# Reading the interface between a minibinder and a Nocardia hydrolase

The target is an alpha/beta hydrolase from Nocardia, possibly a single domain of it: MYFEEFDSPGALSLDTAEALHDVAGRYSSTIVITANAHSVHAPLLPLCWEDLGIDAGTTVTVTADNGHYPPDIEDRRALGEFVSRFRQLTAPGAR

The starting binder has 89 residues: PSEEEIEREKLKQKLKRFAKVLRLLEKRRDTHKSYRGGAKRPAGIALAVLKEQDEEEMKKLKKLAEKGQYDEFLREMSKWVERMLKELQ

The predicted pose of the binder on its target:
């Protein structure tokens, strides 16, 4: 299992949640986002992103586990892309 | 648009997002061991939606989730979502 912990650059939105869902869909890894004592599996973000209460400065933990293509390596790749995209989409001036 | 039309459109968009989520979860069920262990949260979200919209179907699906039959749960939930989207057209 791999994880990253960082402060979110900004708030989530429905559009961001759907984009992150799509990133999660590219990998077989189980990706879980945790913030404000709530945890959401990434595929569920379009339905429950608001539960995370993520704003600028919120501490976010993302984990990746159980990737199959190949085991271990996929989890690192999935985590890296997911966190990078999260930061990009929530940064001030995001497109 | 009337308040009723606005609420109907909101429900339609929620169900479309739900259908998208369910398709990904079904795609993963055969290749993703943690999907079965981690399906409790998706089941809980689905049951909360159903409680508002179709209590009888909610009770049926709740029994499947309690028995740990998440593959059947996802199939039945997907059928319900597709039926509702047809009715809301």
């Amino acid at each position: 299992m791999y994880f990253e912990e960082f402060d979110s650059p900004g708030a989530l939105s429905l559009d961001t949640a759907e984009a992150l869902h799509d990133v999660a869909g590219r990998y077989s890894s189980t990706i879980v986002i945790t913030a404000n004592a709530h945890s959401v599996h990434a595929p569920l973000l379009p339905l429950c992103w608001e539960d995370l209460g993520i704003d600028a400065g919120t501490t976010v933990t993302v984990t990746a586990d159980n990737g199959h293509y190949p085991p271990d390596i996929e989890d690192r790749r999935a985590l890296g892309e997911f966190v990078s995209r999260f930061r990009q989409l929530t940064a001030p001036g995001a497109r | 648009p009337s308040e009723e039309e606005i609420e109907r459109e909101k429900l339609k968009q929620k169900l479309k997002r739900f259908a998208k989520v369910l398709r990904l979860l079904e795609k993963r069920r055969d290749t993703h061991k943690s999907y079965r262990g981690g399906a409790k949260r998706p089941a809980g979200i689905a049951l909360a939606v159903l409680k508002e919209q179709d209590e009888e179907e909610m009770k049926k699906l709740k029994k499947l989730a309690e028995k740990g039959q998440y593959d059947e749960f996802l199939r039945e939930m997907s059928k319900w979502v597709e039926r509702m989207l047809k009715e809301l057209q």

The target's site includes a nonpolar patch (P43, L44, P46, L47), a helix bearing E18, H21 and D22, and polar loop and strand residues such as S28, T30 and H41. The binder meets it with its first two helices and the loop between them.

All structures here, and the effects of every replacement, are computed rather than measured. Each step starts from the parent sequence, meaning the best design so far.

## F to D at position 18, G to H at position 38

What do an acid in the first helix and a histidine in the second do together? Predicted affinity falls sharply. Binder F18 rests on target L47, while binder G38 only grazes target H41, and the variant has no reliable placement. A charge beside leucine is a plausible cost, but the two replacements cannot be separated.

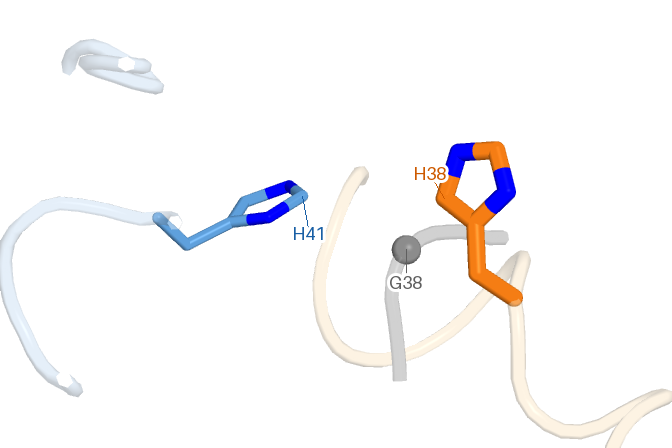
G to H at position 38 near target H41, overlaid on the parent's pose, with the old side chain gray, the new orange and target residues blue. Only one of the repeated predictions is pictured each time, with dashes for its possible hydrogen bonds; the text goes by what most predictions agree on, which may be fewer bonds.

## K to R at position 20, L to V at position 25

How do two conservative replacements fare? They bring a large fall in predicted affinity and an uncertain pose. Binder K20 forms salt bridges with target E18 and D22, and binder L25 brushes target P43 and L44. Arginine keeps the charge but alters its geometry, and valine is a poorer helix former, so either could contribute.

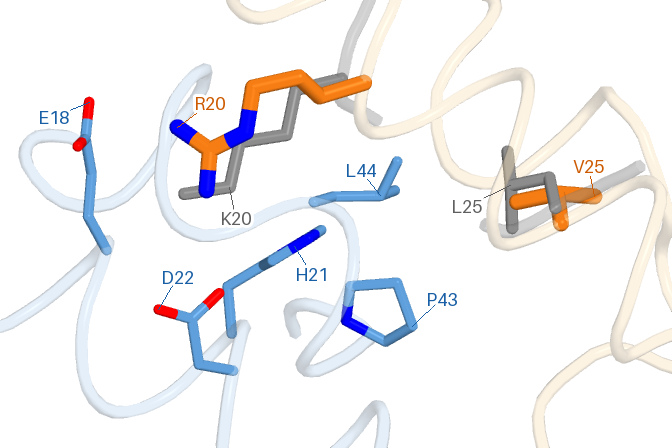
K to R at position 20 and L to V at position 25, overlaid on the parent's pose near target E18, D22, P43 and L44.

## L to I at position 24

Does moving one methyl group matter? Predicted affinity falls steeply. Binder L24 nestles against target H21, G25 and P43, whereas the variant cannot be placed with confidence. Isoleucine branches nearer the backbone, which suggests that shape matters here as well as hydrophobicity.

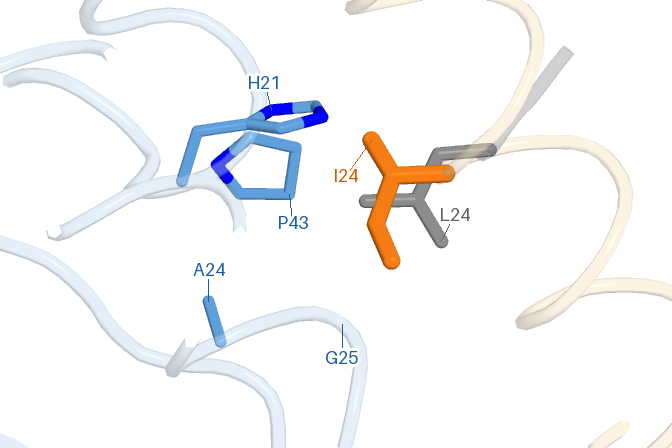
L to I at position 24, beside target H21, G25 and P43.

## K to T at position 20, V to E at position 21

What if the first helix loses a positive charge and gains a negative one? The fall in predicted affinity is large, with no dependable pose. Threonine cannot reproduce the salt bridges to target E18 and D22. Glutamate puts a charge where valine touches target P43, L44, P46 and L47. Either change might suffice.

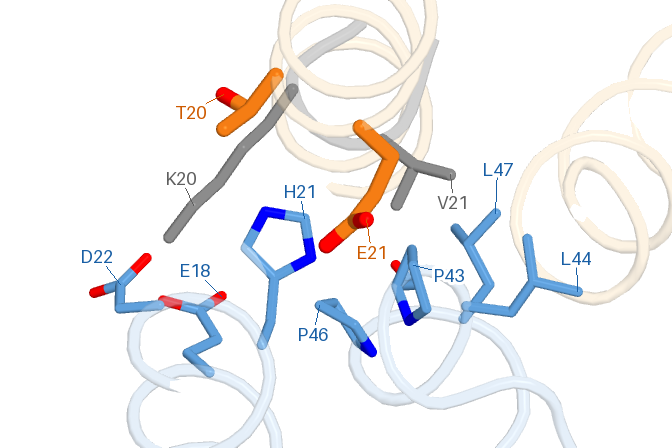
K to T at position 20 and V to E at position 21, overlaid on the parent's pose near target E18, D22, P43 and L47.

## H to N at position 32

Can an amide stand in for a ring in the loop? Predicted affinity holds about level. Asparagine keeps hydrogen bonds to target T30 and the backbone of S28 but loses the packing against S28, which therefore seems dispensable. The parent sequence retains histidine.

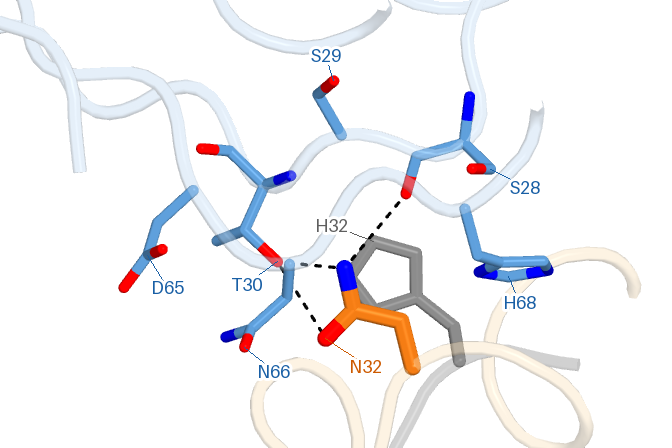
H to N at position 32, near target S28 and T30.

## R to Q at position 41

How does a shorter, neutral side chain fare in the second helix? Predicted affinity rises. Arginine only skims target L44 and D51. Glutamine lies against target L44 and hydrogen bonds to H41 and the backbone of S39 and H41. Its amide, both donor and acceptor, appears well matched to this strand, and Q41 joins the parent sequence.

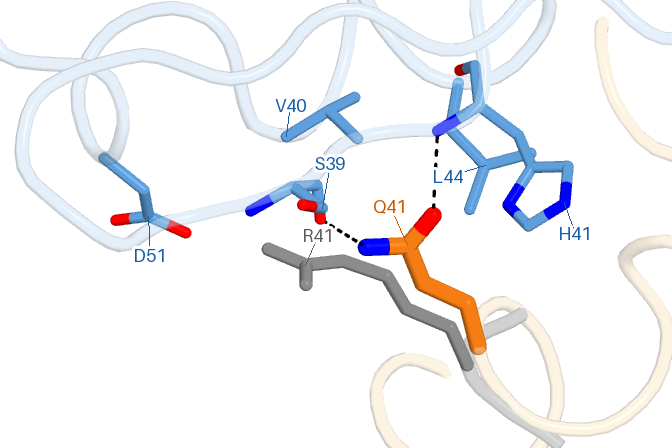
R to Q at position 41, with target S39, H41 and L44.

## F to Y at position 18

What difference does one hydroxyl make? Predicted affinity falls a long way. Phenylalanine contacts target L47, while tyrosine leaves the binder's placement unresolved. Together with the aspartate variant, this suggests a preference for a wholly nonpolar side chain.

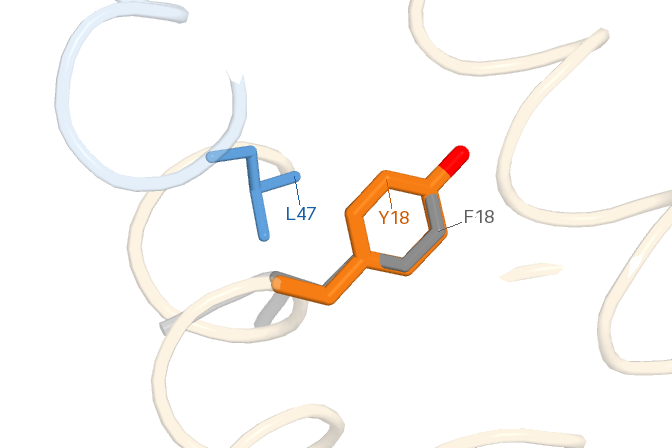
F to Y at position 18, beside target L47.

## R to Y at position 28

What happens when a ring replaces this arginine? Predicted affinity falls sharply. Binder R28 hydrogen bonds to the backbone of target A24 and Y27, and the variant has no trustworthy pose. This parent sequence may depend on those bonds.

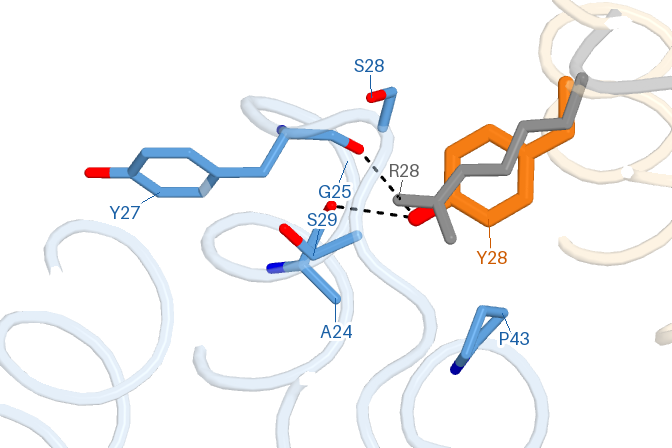
R to Y at position 28, near target A24, Y27 and P43.

## V to L at position 21

And one extra carbon facing the nonpolar patch? A steep fall in predicted affinity follows. Valine sits against the target's surface around P43 and L47. Leucine may reach too far for that space, although no reliable pose is available to show it.

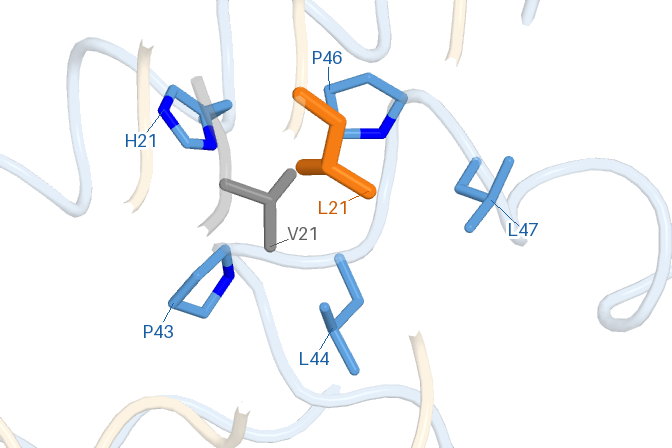
V to L at position 21, facing target P43, L44, P46 and L47.

## R to Y at position 28, M to Y at position 58

Does a second tyrosine, in the third helix, change the picture? Predicted affinity again falls heavily, and the pose is uncertain. Binder M58 has no consistent target contact, and replacing it does not offset the change at position 28, which removes arginine's bonds to the target backbone.

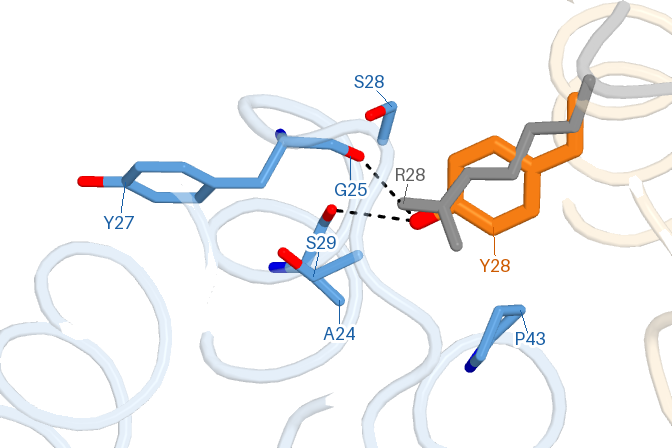
R to Y at position 28, with target A24, G25 and Y27.

## K to L at position 20

How does a nonpolar residue fare in place of lysine? Predicted affinity falls far below the parent's. Leucine cannot pair with target E18 and D22 as lysine does, and no convincing pose emerges. All three variants at this position fit a preference for lysine's charge and shape, though only this one isolates the position.

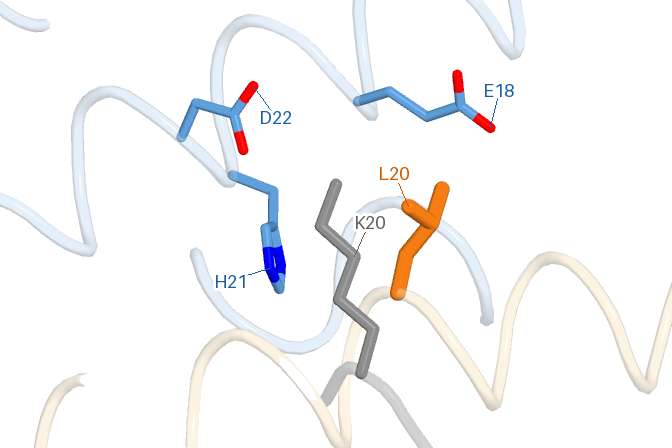
K to L at position 20, near target E18, H21 and D22.

## I to F at position 45

What does a larger hydrophobic residue do here? Predicted affinity falls. Both side chains touch target L47, so the ring gains no new partner. Elsewhere, binder Q41 loses a hydrogen bond to target H41, and the binder's loop contacts shift. The extra bulk may nudge the binder into a less favorable fit.

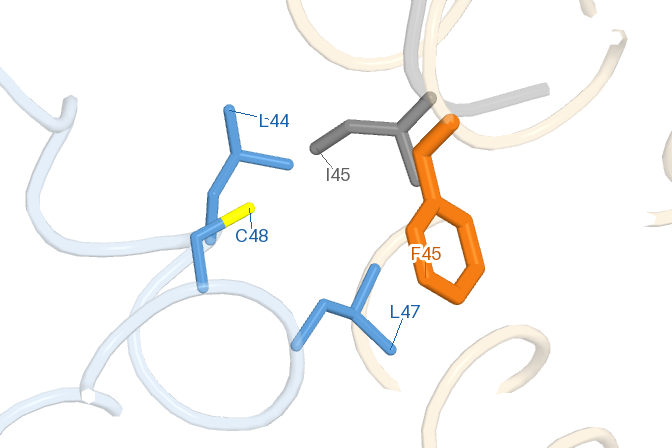
I to F at position 45, with target L44, L47 and C48.

## G to H at position 38, Q to F at position 41

Suppose two rings face the target's strand: what then? The result is a fall in predicted affinity. Both lean on target H41, but glutamine's hydrogen bonds and its contact with target L44 disappear. That loss is a likely cause, though histidine may share responsibility.

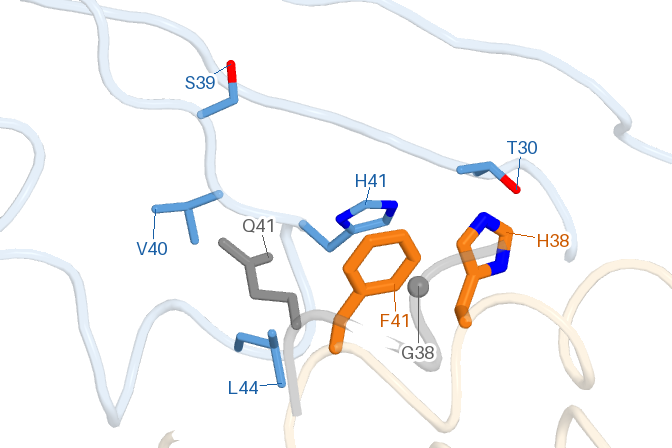
G to H at position 38 and Q to F at position 41, near target S39, H41 and L44.

## P to F at position 42

What comes of exchanging proline for an aromatic residue? Predicted affinity rises greatly. Proline reaches only target L44, while phenylalanine spans L44 and L47. Covering both leucines probably outweighs the contacts that binder V21 loses with target P43 and L44. F42 is carried forward.

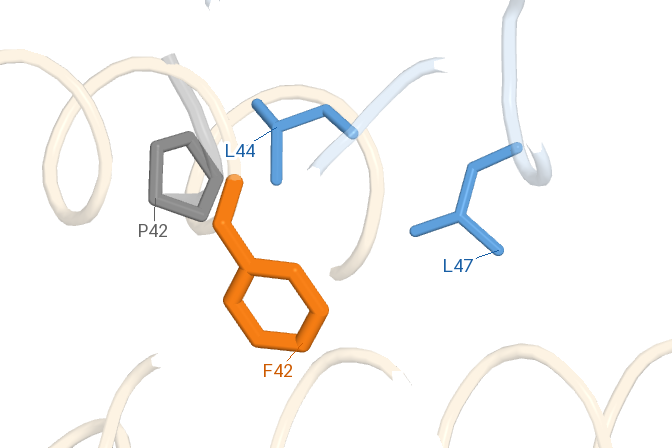
P to F at position 42, beside target L44 and L47.

## Q to M at position 41

Would a nonpolar chain of similar length serve here? Predicted affinity falls. Methionine touches target V40, H41 and L44 but gives up the hydrogen bonds to the strand. New contacts from binder H32 and S34 apparently do not compensate, which points again to the value of the amide.

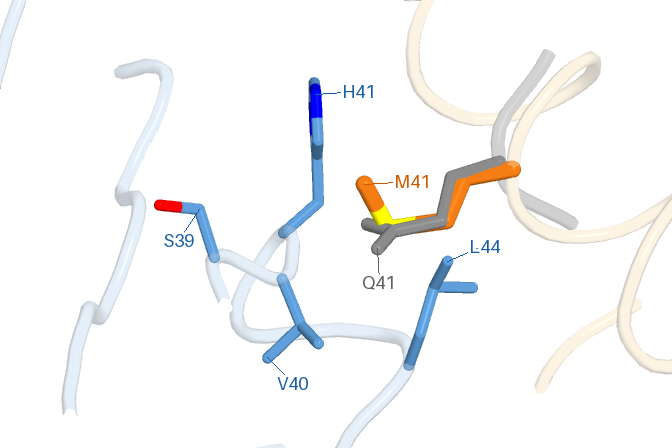
Q to M at position 41, with target S39, V40, H41 and L44.

## R to Y at position 28, G to I at position 38

How does tyrosine fare alongside isoleucine in the current parent sequence? Predicted affinity rises, and both replacements are kept. Binder Y28 trades arginine's backbone bonds for packing against target P43, and binder I38 settles on target H41 and L44, which glycine hardly reaches. The binder's loop gains contacts with target T30, while binder V21 loses target P46 and binder Q41 loses a hydrogen bond to target H41.

Packing from binder I38, F42 or both may make arginine dispensable. Neither new replacement can take the credit alone.

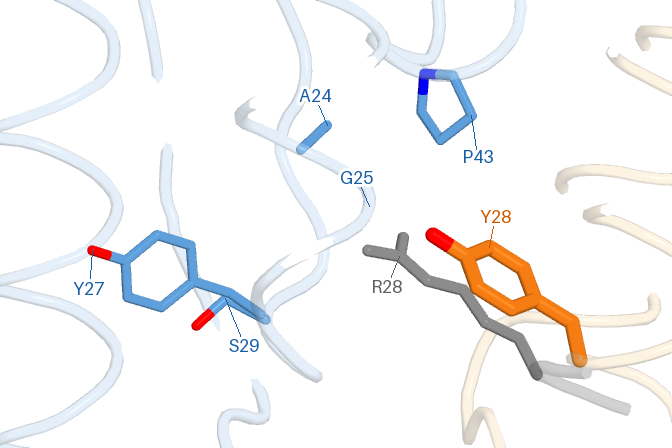
R to Y at position 28, beside target A24, Y27 and P43.

## E to F at position 55

Does a ring in the third helix register? Predicted affinity is essentially unchanged. Neither side chain makes lasting contact with the target, which probably explains the indifference. The parent sequence keeps glutamate.

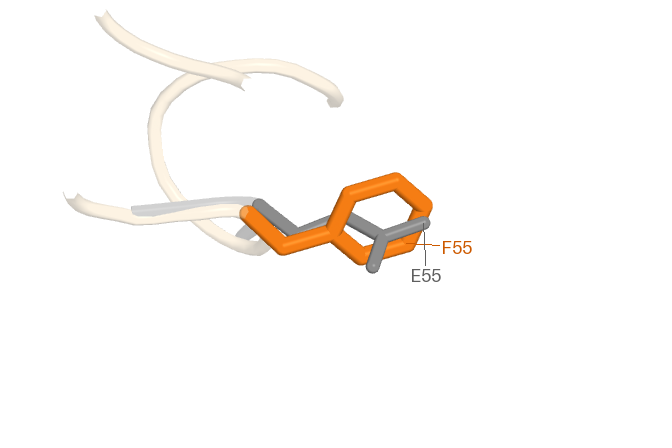
E to F at position 55, with no target residue close enough to draw.

## Y to W at position 28, H to N at position 32

What about a larger ring paired with a smaller loop residue? Predicted affinity stays about the same, and neither is kept. Tryptophan touches target G25 as well as P43, but asparagine loses histidine's bonds to the backbone of target S28 and S29. The effects may cancel, or both may be small.

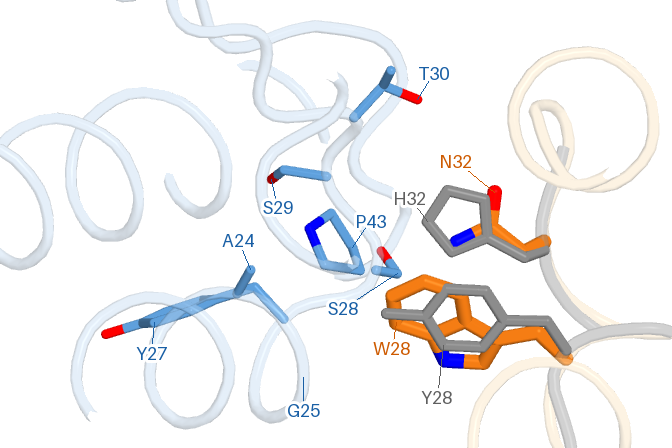
Y to W at position 28 and H to N at position 32, near target G25, S28, T30 and P43.

## K to R at position 33

What does a longer basic side chain do in the loop? Predicted affinity scarcely moves, so lysine stays. Lysine grazes target N66 and H68, whereas arginine rests on H68 and hydrogen bonds to the backbone of target G67. The backbone of binder T31 also bonds to target H68. These added contacts do not explain the flat outcome.

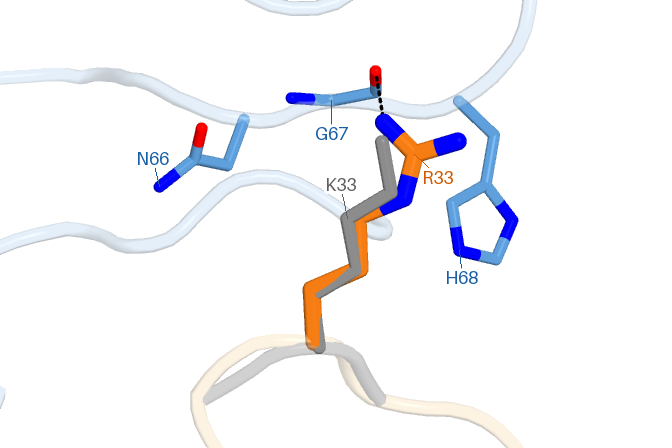
K to R at position 33, with target N66, G67 and H68.

## What this target wants from a binder

The best design carries R to Y at position 28, G to I at position 38, R to Q at position 41 and P to F at position 42. Its interface is confidently modelled, and its predicted affinity is far above that of the start.

Its sequence is: PSEEEIEREKLKQKLKRFAKVLRLLEKYRDTHKSYRGIAKQFAGIALAVLKEQDEEEMKKLKKLAEKGQYDEFLREMSKWVERMLKELQ

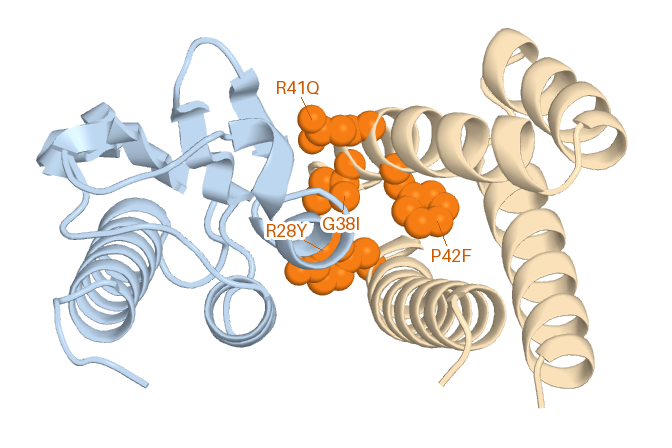
The whole final complex, with the target pale blue, the binder pale orange and side chains that differ from the start as orange spheres.

The predictions favor closely fitted nonpolar cover for the target's P43, L44 and L47. In the binder's first helix, that means phenylalanine at 18, compact valine at 21 and leucine at 24. In the second, it means phenylalanine at 42, the largest isolated gain, flanked by isoleucines at 38 and 45. Tyrosine at 28 is favored only in the company of I38 and F42.

Around this core, the predictions favor lysine at binder position 20 for target E18 and D22, and glutamine at 41 for the backbone of target S39 and H41. Binder R17 adds contact with target L14 and P46, while polar loop residues at 32 and 34 meet the target from S28 to T30.

They argue against polar groups at binder position 18, extra length or probably charge at 21, altered branching at 24, a ring at 45, and nonpolar replacements at 20 or 41.